Q: What surface does this nanobody cover on its target, an N-acetyltransferase from Actinomycetes?

Target sequence: MCADPAGADLSVVGEVEALPVEIEPADFVPADFVPADFVVPGPPTFVFGGVTMRLAPLGPAHCESDLAAWTTSIEHIRSTPGFPWHGWPPADGTFTVAENLADMRMHAEHFFTRVGFTWTVLVDGEDASWRVVGCVYVYPDADPEYDAYVRTWVTGEYGALDVQLREAVVDWLAREWPFRAGRYDSSD

Starting nanobody: QVKLEESGGGLVQAGRSLRLSCAASEHTFSRLTLGWFRQAPGKERESVAVIFASSGSTSYADSVKGRFTISRDNAKKTLYLQMNSLKPEDTAVYYCAASLAPHVPLLSWGQGTQVTVSS

Predicted complex (target, then binder):
Amino acid sequence: MCADPAGADLSVVGEVEALPVEIEPADFVPADFVPADFVVPGPPTFVFGGVTMRLAPLGPAHCESDLAAWTTSIEHIRSTPGFPWHGWPPADGTFTVAENLADMRMHAEHFFTRVGFTWTVLVDGEDASWRVVGCVYVYPDADPEYDAYVRTWVTGEYGALDVQLREAVVDWLAREWPFRAGRYDSSD
Amino acid sequence: QVKLEESGGGLVQAGRSLRLSCAASEHTFSRLTLGWFRQAPGKERESVAVIFASSGSTSYADSVKGRFTISRDNAKKTLYLQMNSLKPEDTAVYYCAASLAPHVPLLSWGQGTQVTVSS
């Protein structure tokens, strides 16, 4: 079961009470991904030809909209550079709400413990509503030549913006993050 | 670094079975998303099977569904791939891999184990 996205803004606020009390730093950290004194910058809002895409740290409050976003765009995402990855998204879209919630909680824990950073991509509606239209992943690369591995996807509805989002994220990371070299959207 | 070592490959007749193993030396093995990839000569590497850290769910490439089974034994820090009803098209080097999550980059690869399926 996902958190109640209509009544709660739990996962995206700076208040840590939305995270389980038992969340601990991961016992496994392959290397310090970012310096201890690095302050994760607030994500930018991107505007592309009249579409405003707002990034937020991915968390449980996004679960139902995130599930709807990728299950309605499976073929588009699977054709996006770097996807499918480890079989995700599954071609038959068989994730339950509970399975997607487990992913949301894991990404939020990673963000909190600084082992990897995931942002949901949001567009706002007429009545202060929002919906998920993509995702941005910034994680350590196993190849020591690279500081970070970056992937992005959007829904099929916003497929014309795949490249623009990726390039905007690349520019943002180059300007505001401590990475010398990033590996972006390549197939492995 | 997560250290991964594959074993169990070999030459096998079509229709037979093999079980691949991947030993890990990582204390937090149970928190990793683990997978098997394969690469045939002249082809791109492809994902074969994944077991997700978040849910314990599994996912399979269409070409292996119903024939291959991924599993893990957290106490032994070992990932397995049971490959039944093998076909010549399954001939490849098989790699185990670990990552923090599905759809994020791999932390580590093994050296690979060759599987050759003869007619």

A: It spans loops around target Phe28 and Trp85, a helix bearing Glu99 and Asp103, and strands carrying Tyr137 and Tyr139. Numbering runs sequentially along each chain, without an antibody scheme. All structures and outcomes here are computed, not measured.

Q: The first candidate swaps CDR3 proline 102 to alanine and proline 105 to asparagine. Pro102 grazes target Trp85, Trp88 and Met106, while Pro105 rests on Tyr149. Would binding suffer?

A: No, predicted binding improves greatly, and this becomes the parent sequence. Ala102 sits against target Trp85, while Asn105 keeps Tyr149 and hydrogen-bonds to Asp141. That bond or a freer backbone may help, but neither swap is tested alone.

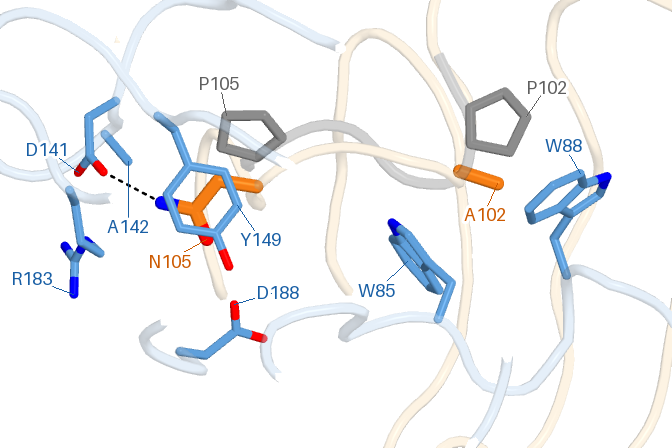
Proline 102 to alanine and proline 105 to asparagine near target Trp85, Asp141 and Tyr149, with old side chains gray, new ones orange and target residues blue. Throughout, dashed lines are the polar contacts of just the one model drawn; the text follows the consensus of the predictions, so the two can differ.

Q: CDR3 Leu106 leans on target Trp85. With leucine 106 to aspartate, is the nanobody tighter or looser than the parent sequence?

A: Far looser, by prediction, and no reliable pose emerges. A carboxylate probably makes a poor substitute for a hydrocarbon against an aromatic ring.

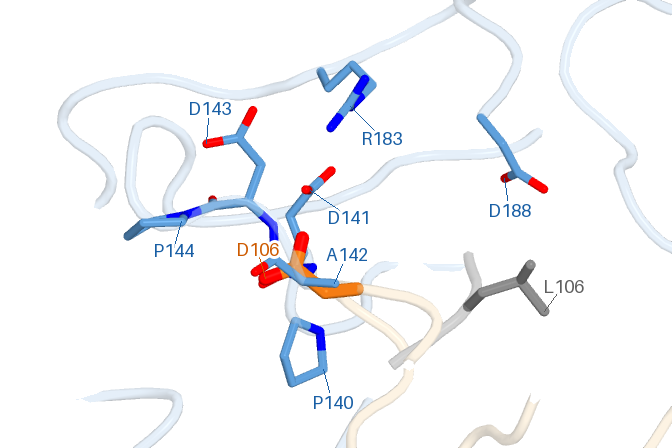
Leucine 106 to aspartate, overlaid on the parent pose near target Asp141, Asp143 and Asp188.

Q: CDR1 Arg31 touches target Phe28, and CDR2 Ser57 touches Glu99. Do arginine 31 to histidine and serine 57 to asparagine together leave binding intact?

A: No, they are predicted to impair it. His31 meets target Ile23 and Phe28, and Asn57 hydrogen-bonds to Glu99. These contacts don't explain the loss, and either swap could be responsible.

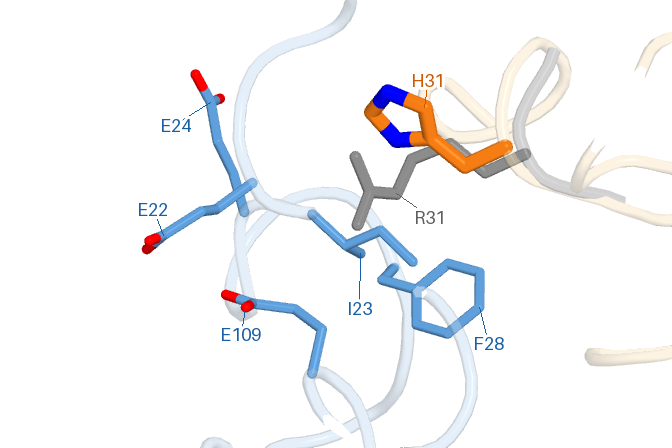
Arginine 31 to histidine near target Ile23 and Phe28.

Q: CDR2 Phe52 lies against target Trp88 and Phe95. Does phenylalanine 52 to leucine make the association less stable?

A: Yes, the modelled association is much less stable. Leu52 keeps target Phe95 but loses Trp88, suggesting that a broad, flat ring is needed to bridge them.

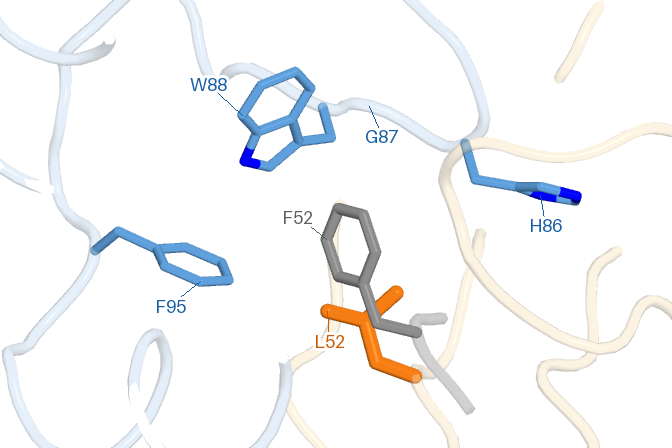
Phenylalanine 52 to leucine beside target Trp88 and Phe95.

Q: In CDR1, Arg31 contacts target Phe28 and Leu34 just brushes Trp85. Would binding suffer with arginine 31 to serine plus leucine 34 to isoleucine?

A: No, it is expected to hold steady, and the parent sequence stays. Ser31 only skims target Phe28, and Ile34 remains marginal at Trp85. Binder Thr28 picks up target Asp27 and Phe28, perhaps compensating.

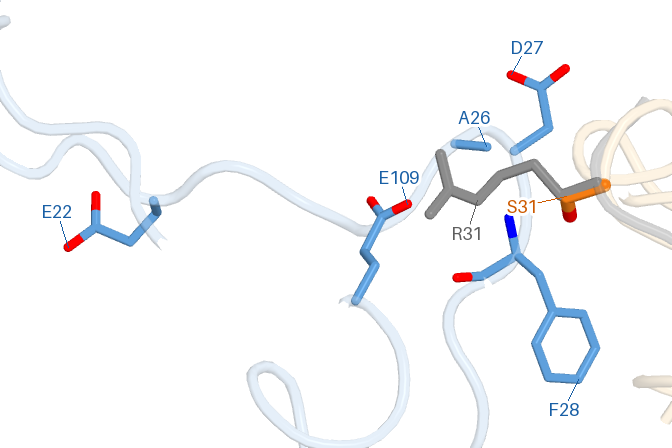
Arginine 31 to serine near target Asp27 and Phe28.

Q: CDR2 Ser57 sits against target Glu99. Does serine 57 to glutamate give a tighter or a looser binder?

A: A much looser one in the prediction, with no trustworthy pose. Two neighboring carboxylates would likely repel each other.

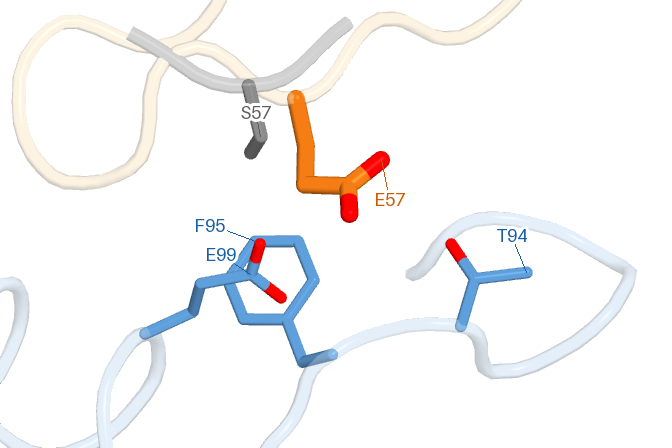
Serine 57 to glutamate near target Phe95 and Glu99.

Q: CDR2 Ser55 also touches target Glu99. Does serine 55 to tryptophan leave binding intact?

A: No, computed binding weakens. Trp55 reaches target Phe95, Glu99, Ala102 and Asp103, but the pose shifts and binder Ser54 loses its hold on Ala102 and Asp103. The bulky ring seems to lever its neighbor off the helix.

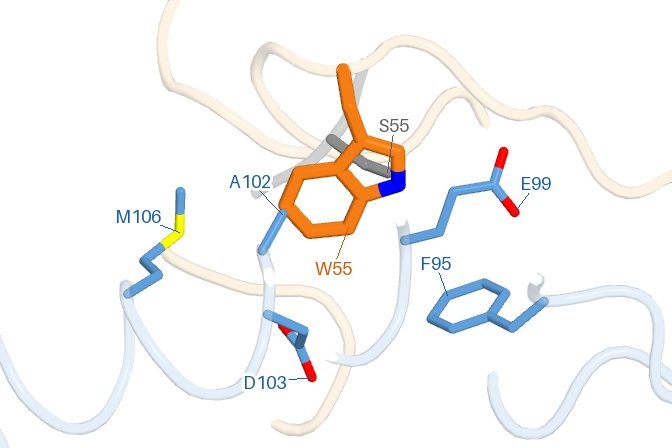
Serine 55 to tryptophan beside target Phe95, Glu99, Ala102 and Asp103.

Q: CDR2 Ser54 touches target Ala102, Asp103 and Met106, hydrogen-bonding to Asp103. Does serine 54 to tyrosine destabilize the association?

A: No, predicted stability is about the same, so the swap isn't kept. Tyr54 retains target Met106 and hydrogen-bonds to Glu109, apparently trading one acidic partner for another along the helix.

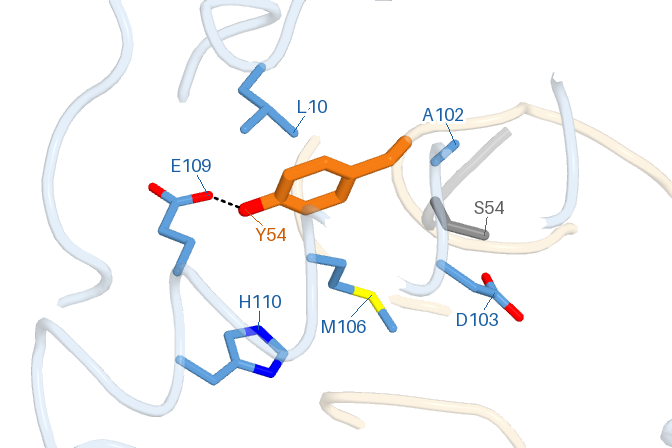
Serine 54 to tyrosine near target Asp103, Met106 and Glu109.

Q: Ser54 has that bond to target Asp103, and CDR3 Val104 rests on Tyr137 and Tyr139. Would serine 54 to asparagine with valine 104 to lysine hurt binding?

A: Yes, predicted binding suffers badly, and the pose is uncertain. Lysine may place a charge where the target's tyrosines suit a compact nonpolar group, though Asn54 could contribute too.

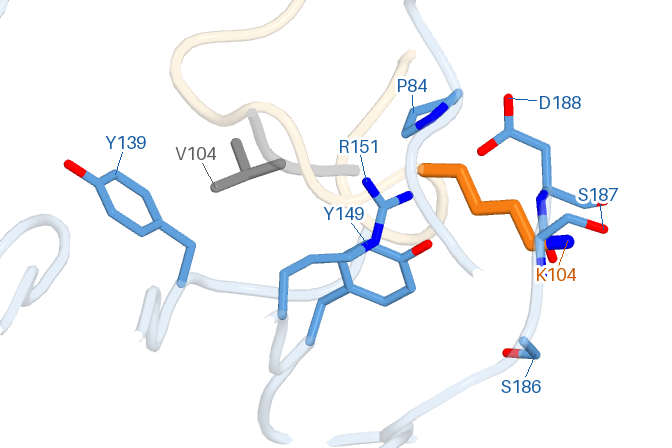
Valine 104 to lysine, overlaid on the parent pose near target Tyr139, Tyr149 and Arg151.

Q: CDR3 Ser99 contacts and hydrogen-bonds to target Trp85. Is the serine 99 to alanine candidate tighter or looser?

A: It is modelled as far looser. Ala99 touches target His86 instead, while binder Phe37 loses Trp85 and binder Val104 loses Tyr137. The hydroxyl probably anchors the target loop and helps position the surrounding contacts.

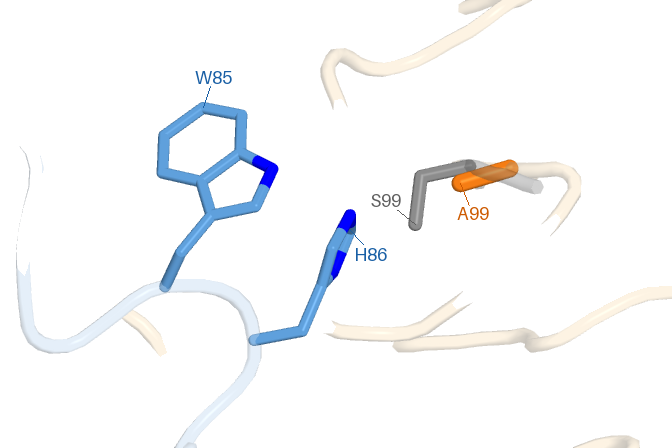
Serine 99 to alanine beside target Trp85 and His86.

Q: Arg31 meets target Phe28, and Phe52 spans Trp88 and Phe95. Does binding stay intact with arginine 31 to tryptophan and phenylalanine 52 to threonine?

A: No, it is predicted to be severely impaired, with no dependable pose. Losing the ring at 52 is a plausible cause, given the leucine result, but the effect of Trp31 can't be separated.

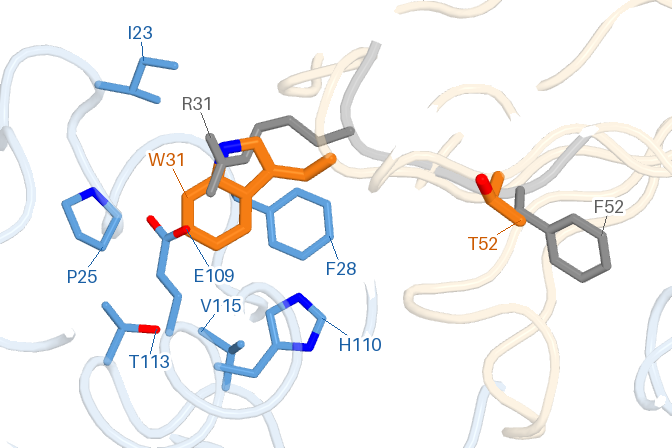
Arginine 31 to tryptophan and phenylalanine 52 to threonine, with target Phe28, Glu109 and His110 drawn.

Q: Back at Leu106, against target Trp85, does leucine 106 to tryptophan make the association less stable?

A: No, the computed association becomes more stable, giving a new parent sequence. Trp106 lies against target His86, while binder Val2, Leu32 and Leu107 gain contact with Phe28. A large ring seems to suit this aromatic loop, where aspartate does not.

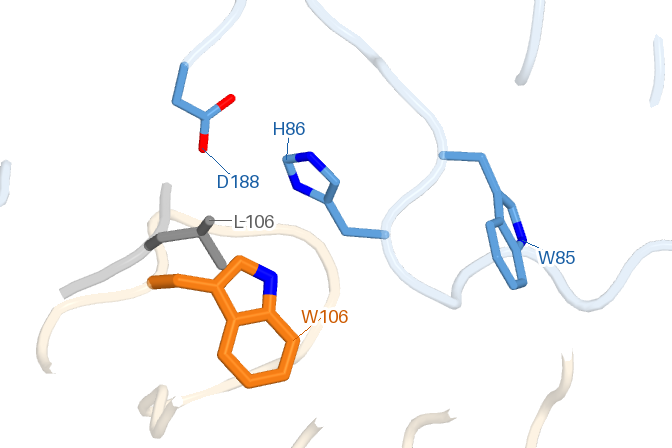
Leucine 106 to tryptophan beside target Trp85 and His86.

Q: CDR3 His103 nestles among target Trp88, His107 and Tyr137. Would binding suffer with histidine 103 to tryptophan?

A: Yes, heavily, according to the prediction. Trp103 keeps those partners, adds target Phe83, Asp103 and Met106, and hydrogen-bonds to His107, while binder Ser57 loses Glu99. The contacts alone don't explain the drop, though a rigid double ring may fit this pocket poorly.

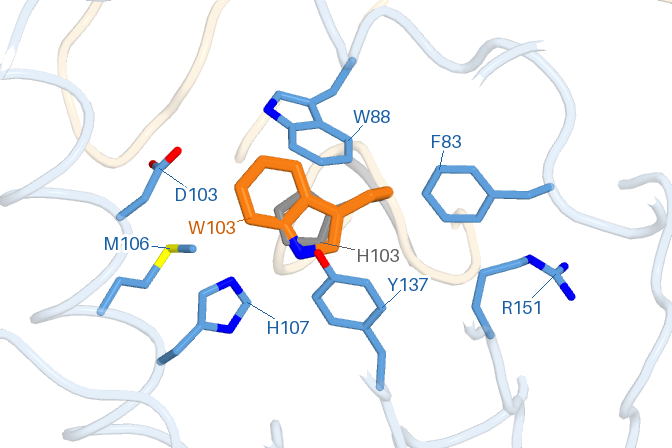
Histidine 103 to tryptophan among target Phe83, Trp88, His107 and Tyr137.

Q: From that same spot among target Trp88, His107 and Tyr137, is histidine 103 to arginine tighter or looser?

A: Tighter, as modelled, and it becomes the parent sequence. Arg103 keeps all three, forms salt bridges with target Asp66 and Asp103, and hydrogen-bonds to Asn100 and, through its backbone, Arg151. A flexible positive side chain apparently reaches the pocket's acids, outweighing binder Ser54's lost bond to Asp103.

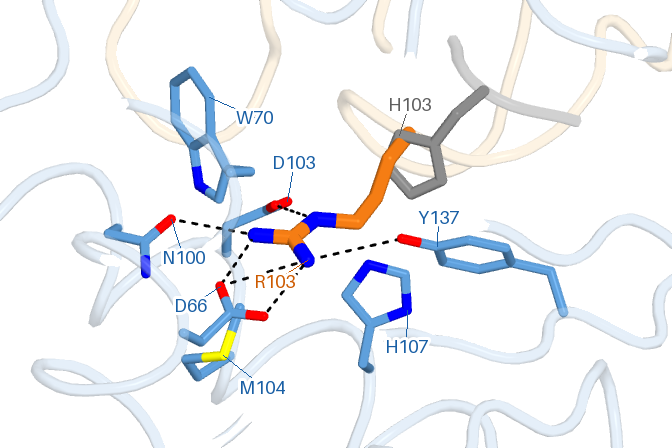
Histidine 103 to arginine near target Asp66, Asn100 and Asp103.

Q: CDR3 Ala98 touches target Phe28, and Arg103 holds those salt bridges. Do alanine 98 to tryptophan and arginine 103 to leucine leave binding intact?

A: No, expected binding falls sharply. Trp98 hardly reaches target Phe28, and Leu103 retains only Tyr137. The missing salt bridges and hydrogen bonds are a likely cause, although Trp98 may share the blame.

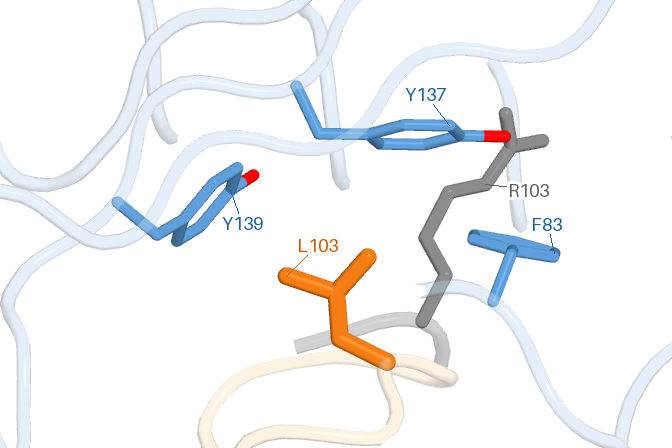
Arginine 103 to leucine near target Phe83, Tyr137 and Tyr139, with the parent overlaid on the new pose.

Q: CDR3 Leu100 fits against target Phe28, Val29, His110 and Tyr139. Does leucine 100 to phenylalanine make the association less stable?

A: Yes, predicted stability declines. Phe100 keeps those contacts and adds target Val115, but binder Glu26 and Thr28 lose Ala26, and Glu26 loses its bond to the Asp27 backbone. The larger ring may nudge that target loop away from CDR1.

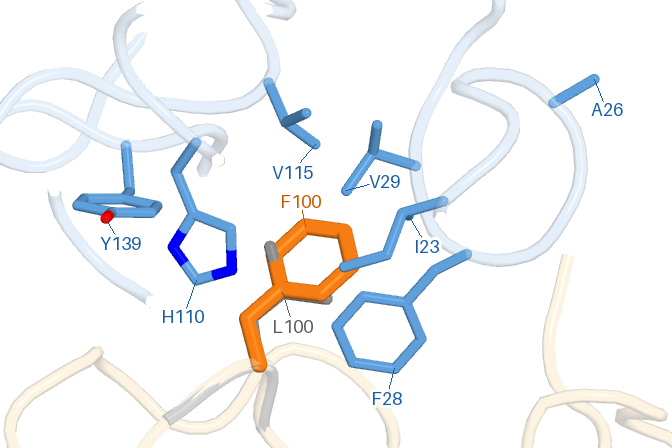
Leucine 100 to phenylalanine among target Phe28, Val29, His110, Val115 and Tyr139.

Q: Which design comes out best overall?

A: The one carrying proline 102 to alanine, histidine 103 to arginine, proline 105 to asparagine and leucine 106 to tryptophan, all in CDR3. It is predicted to bind far better than the start, with a confidently modelled interface.

Final nanobody: QVKLEESGGGLVQAGRSLRLSCAASEHTFSRLTLGWFRQAPGKERESVAVIFASSGSTSYADSVKGRFTISRDNAKKTLYLQMNSLKPEDTAVYYCAASLAARVNWLSWGQGTQVTVSS

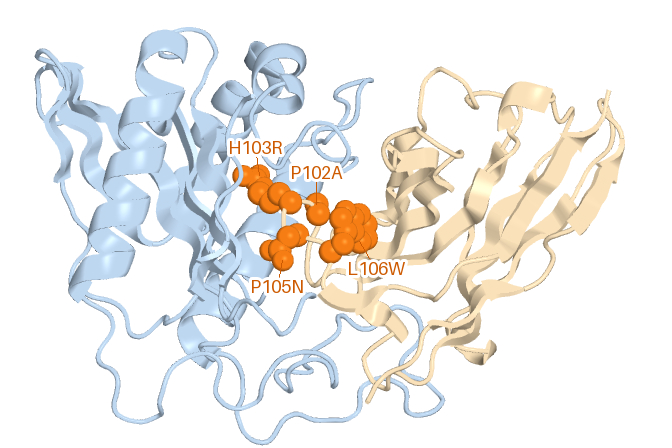
The final complex, with the target pale blue, the binder pale orange and changed side chains as orange spheres.

Q: What does this target want from a binder?

A: The predictions favor arginine at binder position 103, facing target Asp66 and Asp103, and aromatic rings at binder 52 and 106, against the target's Trp88 and His86 respectively. On the binder, they also favor the Ser99 hydroxyl, leucine at 100, small serines at 55 and 57, and Ala102 with Asn105 as a pair. Valine is probably worth keeping at 104, while 54 accepts serine or tyrosine.

They argue against acids at binder 57 or 106, tryptophan at 55 or 103, and phenylalanine at 100. At those last three positions, a larger ring touches more of the target yet is predicted to bind less well.